The target is a cadherin domain of human protocadherin Fat 4.

Target sequence: LSDDYFPTVLENAPSGTTVIHLNATDADSGTNAVIAYTVQSSDSDLFVIDPNTGVITTQGFLDFETKQSYHLTVKAFNVPDEERCSFATVNIQLKGTNEYVPRF

Starting minibinder sequence: SRIAKELKKYFRVVMIYVENLMARYGKEKYANAERELKRDYEKMKNGDLKAFRRFRRILRRIAKENKNSVERIFEVIIERLKELEEELNQ

A model of the two together, with the target as the first chain:
Amino acid sequence: LSDDYFPTVLENAPSGTTVIHLNATDADSGTNAVIAYTVQSSDSDLFVIDPNTGVITTQGFLDFETKQSYHLTVKAFNVPDEERCSFATVNIQLKGTNEYVPRF
Amino acid sequence: SRIAKELKKYFRVVMIYVENLMARYGKEKYANAERELKRDYEKMKNGDLKAFRRFRRILRRIAKENKNSVERIFEVIIERLKELEEELNQ
Repeated sequence: LSDDYFPTVLENAPSGTTVIHLNATDADSGTNAVIAYTVQSSDSDLFVIDPNTGVITTQGFLDFETKQSYHLTVKAFNVPDEERCSFATVNIQLKGTNEYVPRF
Repeated sequence: SRIAKELKKYFRVVMIYVENLMARYGKEKYANAERELKRDYEKMKNGDLKAFRRFRRILRRIAKENKNSVERIFEVIIERLKELEEELNQ
């Protein structure tokens, strides 16, 4: 897990919306490896990762006027050794809607 | 010490999973377990062998309730804590 990811999310997406599903593997540990995911760093607390599945979801409402992109560094590691890890950068781009307030 | 470093690693993994469970199912369901785990972690750092047994018992209870998400990881940690307890009891 050493790639850069560039998912998009609509600005009006509800809390709990899936952003991306990260999948790390560890060939050196064989079939019994347990891989966990955690956020190493983030420029917000609006995204959370499931430590078991690697699914990133929104937590709260996103505001395109405030911030148009978010950056997270995710660590995937072999439990319990966080030193046996890899990192991915997730660059989340918000998409605004094309709909405008109705006008006369 | 080595044992203290190992305990910190296991405690951090446990808390990562417990905090995710609390986010998914509400803080009320696991608030007591979280408090007990933190208390027993501090006691394990001070060599309290009974705290090792209590900590593992809490993990087994949570694992039984969450077989599809945390059971595998908590069983690994339970076994490793048992090994550390045995080292301290020498």

All structures and changes in binding described here are computational predictions, and none has been checked by experiment.

The first mutant carries Y10V, V13F, Y17K and N20V in binder helix 1 and scores below the starting design. Neither protein is placed reliably on the target, so contacts cannot explain the difference.

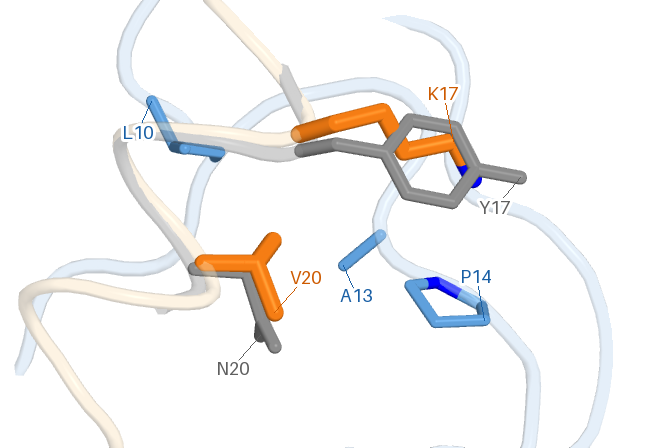
N20V and Y17K near target L10, A13 and P14, with the old binder overlaid on the new pose (old side chains gray, new ones orange, target residues blue). These views use one predicted model apiece and draw its polar contacts as dashes; the text counts only contacts that most of the models share.

Introducing K9Y and R12H in helix 1 with S69H and R72W in helix 4 is disfavored by the calculation. The added aromatic side chains yield no dependable binding mode, and the starting design remains the current lead.

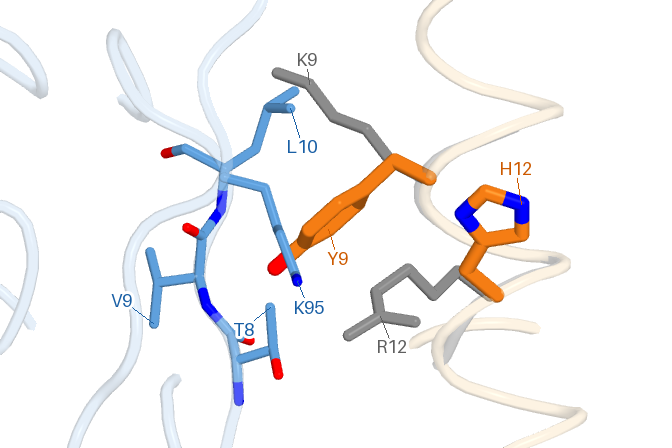
K9Y and R12H, overlaid in the new pose near target T8, V9, L10 and K95.

A mutant combining K9R, S69P, R72K and V76F ranks worse than the current lead. Its position on the target is also uncertain, leaving the cause open.

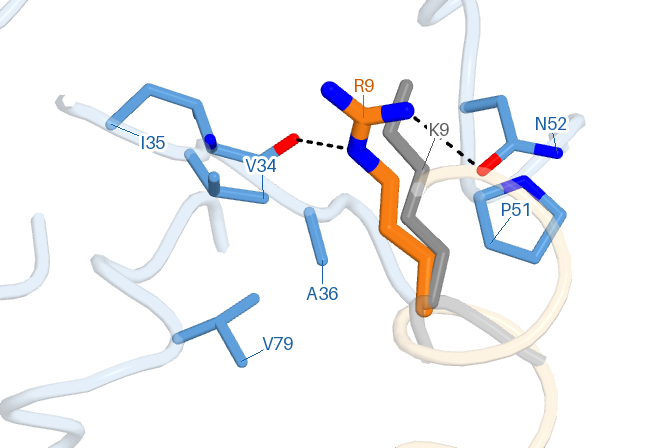
K9R, overlaid in the new pose near target V34, A36, P51 and V79.

N20Q alone is predicted to be tolerated, with little change. Lengthening this helix 1 amide by one methylene does not by itself settle the binder on the target, and the mutant is set aside.

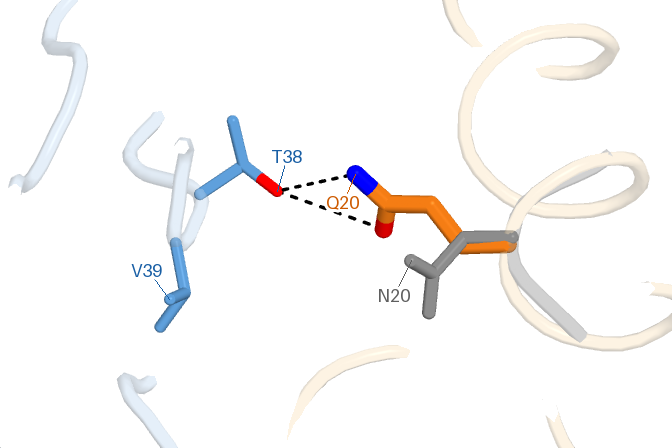
N20Q, overlaid in the new pose beside target T38 and V39.

With Y17I, N20Q and L88A together, predicted binding is much stronger, and this mutant becomes the current lead. A defined interface appears: binder I17 rests against target P51, while binder Q20 hydrogen-bonds to T38 and the Y37 backbone in a target strand. Binder A88, in helix 4, makes no lasting contact. Since N20Q was insufficient alone, a compact hydrophobic residue at 17 may let the glutamine reach the strand, although Y17I is not separated from L88A.

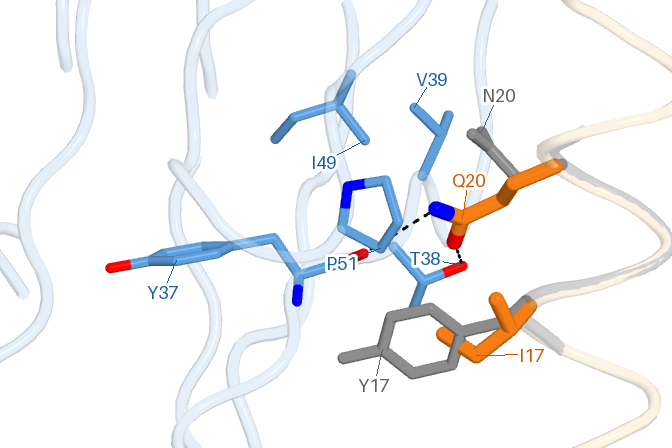
N20Q and Y17I, overlaid in the new pose near target Y37, T38, I49 and P51.

The mutant with Q20H, A23Q, N68L and S69D ranks about level with the current lead and is not adopted. Binder H20 gives up the strand hydrogen bonds to lie against target D50 and P51. Binder L68 loses its link to target N52, and D69 loses the serine's bond to target D50. New contacts, including binder V13 with target V79, may compensate.

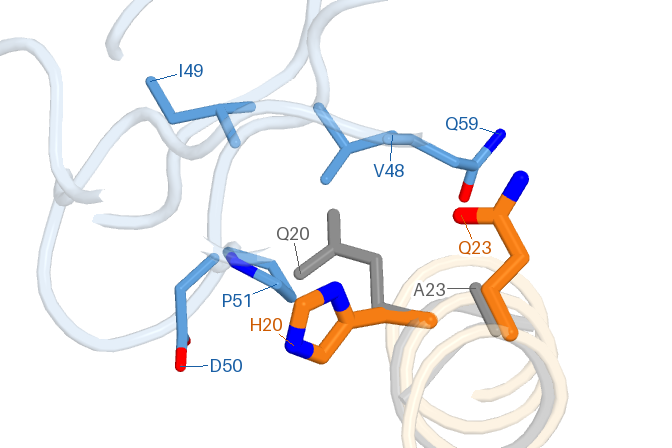
Q20H and A23Q, overlaid in the new pose near target V48, D50, P51 and Q59.

The combination of R2Y, R24I, N32D and E75N is predicted to be advantageous and is carried forward. Of these positions, only 24, in helix 1, steadily touches the target. Isoleucine forfeits the salt bridge to target D50, stays against target V48 and adds a backbone hydrogen bond to target Q59. Binder Q20 also gains a bond to the target I49 backbone, while S69 and R72 lose contacts with target N52 and V34, respectively. Helix 1 may be seated better, but no single mutation can be credited.

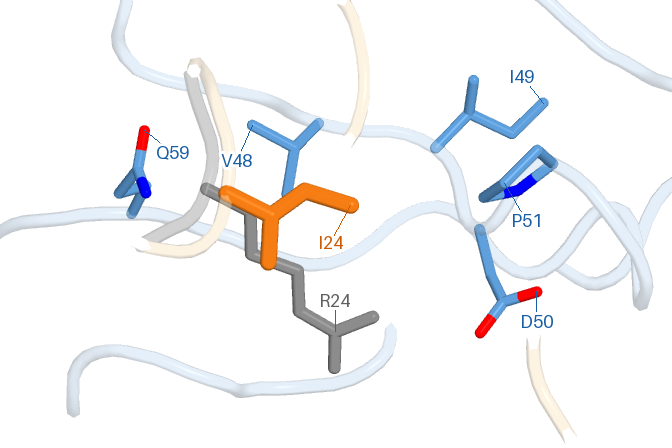
R24I beside target V48, D50 and Q59.

K67P, in helix 4, scores above the current lead and is retained. Neither lysine nor proline engages the target, but nearby binder S69 gains contact with target P51. Proline restricts the backbone and may help position this segment, an indirect effect that the contacts do not establish.

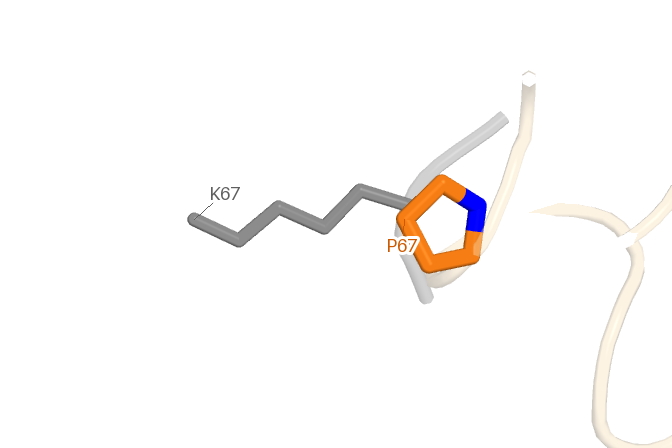
K67P, with no target residue close enough to be drawn.

I24Q leaves predicted binding essentially unchanged, and the current lead keeps its isoleucine. Glutamine still leans on target V48, suggesting that this contact does not require a fully hydrophobic side chain. The backbone bonds from binder positions 23 and 24 to target Q59 disappear, while binder R72 gains one to the target A33 backbone.

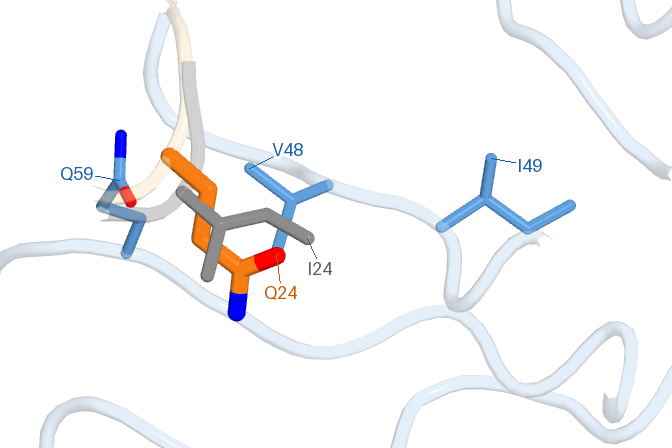
I24Q beside target V48, I49 and Q59.

Together, Y10W, I16N, Q20T and I73Q are predicted to be severely damaging, and the binder can no longer be placed reliably. In the current lead, Y10 touches target P80, I16 covers target T38, F77 and E82, and I73 sits among target A36, P51, N52 and V79. Polar amides at 16 and 73 may together weaken this packing, and threonine may be too short to reproduce the hydrogen bonds of binder Q20.

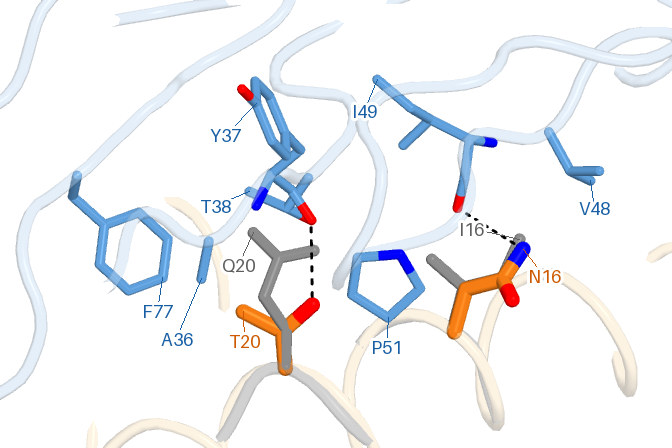
Q20T and I16N, overlaid in the new pose near target Y37, T38, I49 and F77.

The mutant bearing K9Y, V13W, I24Q and R80F scores far below the current lead and has no well-defined binding mode. Tyrosine cannot keep the salt bridge from binder K9 to target D81, and tryptophan may be too large where binder V13 meets target F77 and P80. Binder R80, which also lay against target P80, is replaced too. I24Q was tolerated alone, so the other mutations are the likelier cause.

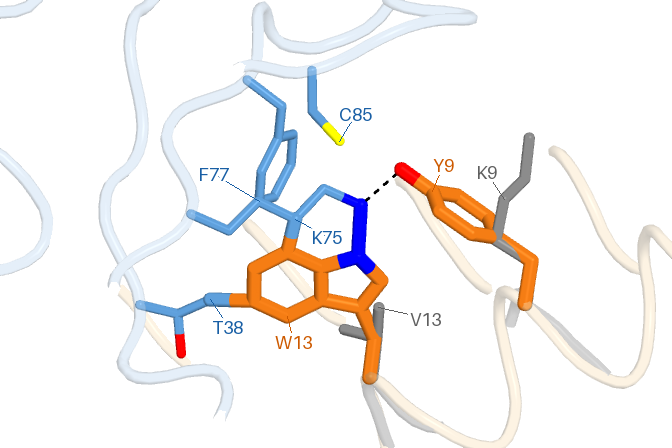
V13W and K9Y, overlaid in the new pose near target T38, K75, F77 and C85.

Combining Q20Y, I24H, I73Y and R80V is strongly disfavored by the calculation. The binder shifts, with Y20 hydrogen-bonding to target D50 and Y73 to target N52 and the I35 and P51 backbones. However, the strand bonds of binder Q20 vanish, positions 24 and 80 disengage, and binder N68 and S69 lose their bonds to target N52 and D50. The bulky tyrosines seem to make their contacts at the expense of the wider interface.

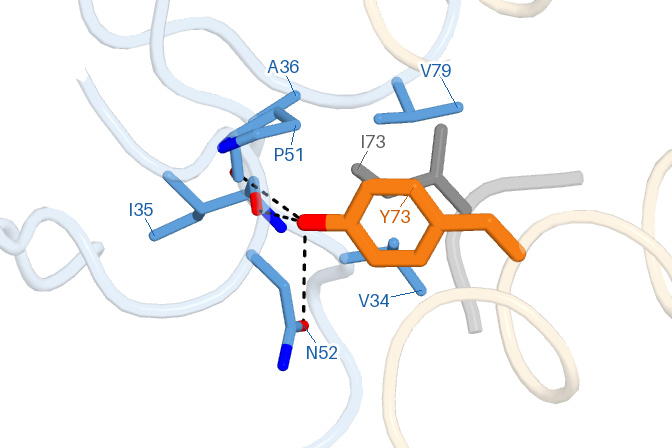
I73Y among target V34, I35, A36, P51, N52 and V79.

With V13E, I24H, N68H and I77L, predicted binding is much weaker, and no reliable complex emerges. V13E puts a carboxylate where valine met the nonpolar target F77 and P80, which is plausibly costly to bury. I77L also reshapes a side chain that fitted against target V79 and P80, but the individual effects are unresolved.

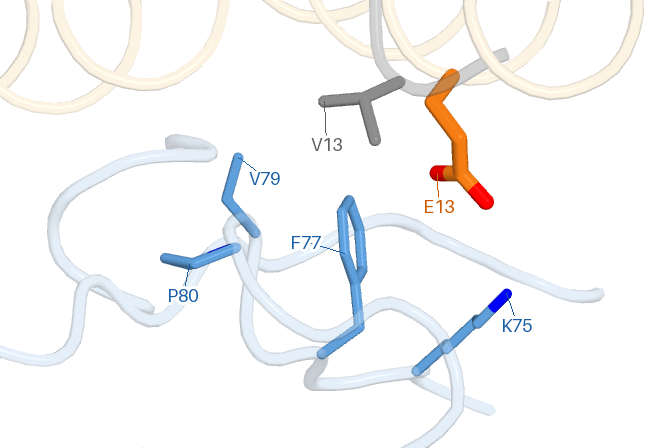
V13E near target K75, F77, V79 and P80.

The mutant with K5R, I24R and V76L ranks worse than the current lead. Binder R5 stays off the interface, and R24 only grazes target D50 and Q59. Binder L76 keeps target V34 but loses V79, as does its neighbor I77 in the case of V79, suggesting that leucine fits this hydrophobic patch less well. Binder I16 also separates from target F77, and Q20 from the target I49 backbone.

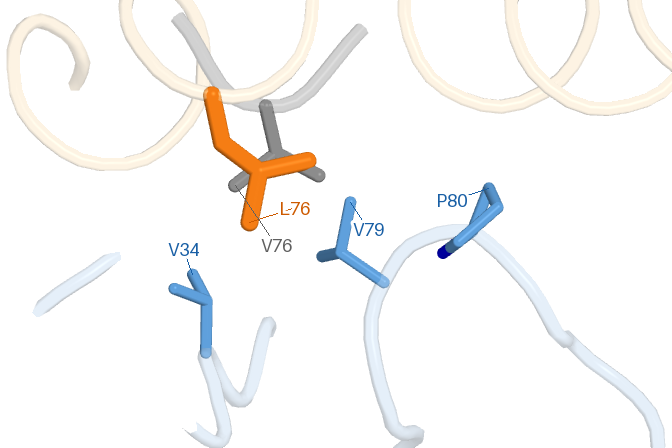
V76L near target V34, V79 and P80.

I16Q, S69K and I73F are jointly predicted to be tolerated, with no clear gain, and are not kept. Binder Q16 remains against target F77 and hydrogen-bonds to target K75 and E82. Binder K69 replaces a hydrogen bond to target D50 with a salt bridge, and F73 extends the isoleucine's contacts to target V34 and I35. These gains may be offset by the loss of bonds from binder Q20 to target Y37 and T38, and from binder I24 to target Q59.

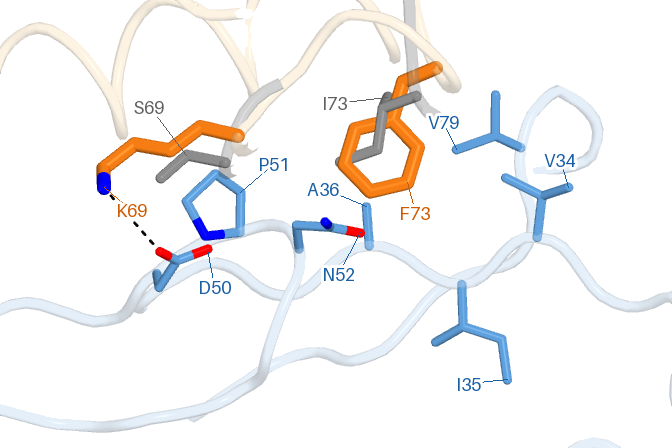
I73F and S69K near target V34, I35, D50, P51 and N52.

A mutant carrying K5R, I24R and R72P scores about the same as the current lead, which is retained. Binder R24 trades its contacts with target V48 and Q59 for a salt bridge to target D50, and P72 touches target N52 instead of V34. The earlier mutant sharing K5R and I24R ranked worse, which points to V76L as the liability there, although R72P could be compensating here.

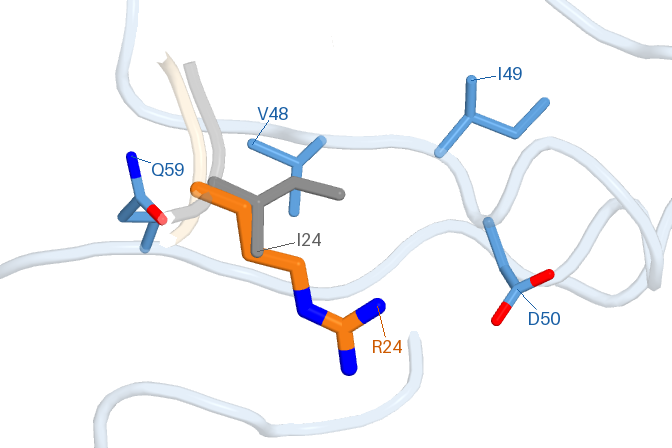
I24R beside target V48, I49, D50 and Q59.

The best design carries R2Y, Y17I, N20Q, R24I, N32D, K67P, E75N and L88A. Its predicted binding is much stronger than that of the starting design, and its interface is modelled with moderate confidence.

Final sequence: SYIAKELKKYFRVVMIIVEQLMAIYGKEKYADAERELKRDYEKMKNGDLKAFRRFRRILRRIAKENPNSVERIFNVIIERLKELEEEANQ

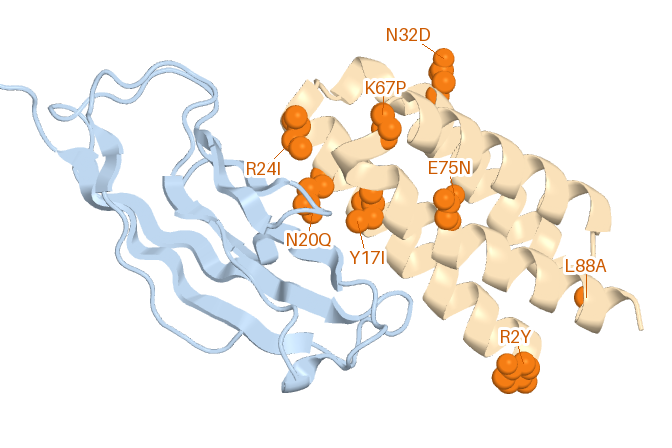
The final complex, with the target pale blue, the binder pale orange and side chains that differ from the start as orange spheres.

The predictions favor a binder whose helices 1 and 4 present compact hydrophobic side chains to the target's nonpolar surface. Binder V13 and I16 meet target F77, binder I17 and I73 meet target P51, and binder V76 and I77 together cover target V34, V79 and P80. Glutamine at 20, alongside isoleucine at 17, supplies hydrogen bonds to target Y37, T38 and I49. Around this core, basic residues at binder 9 and 12 pair with target D81 and E82, binder Y10 and R80 flank target P80, and binder N68 and S69 bond to target N52 and D50. Proline at 67 is favored without touching the target.

Binder position 24 accepts isoleucine or glutamine, and Q16, H20, K69 and F73 are tolerated in the combinations tried. The calculations argue against charge or great bulk at 13, tyrosines at both 20 and 73, simultaneous polar replacements at 16, 20 and 73, and possibly leucine at 76, although each of these cautions rests on mutants with several changes.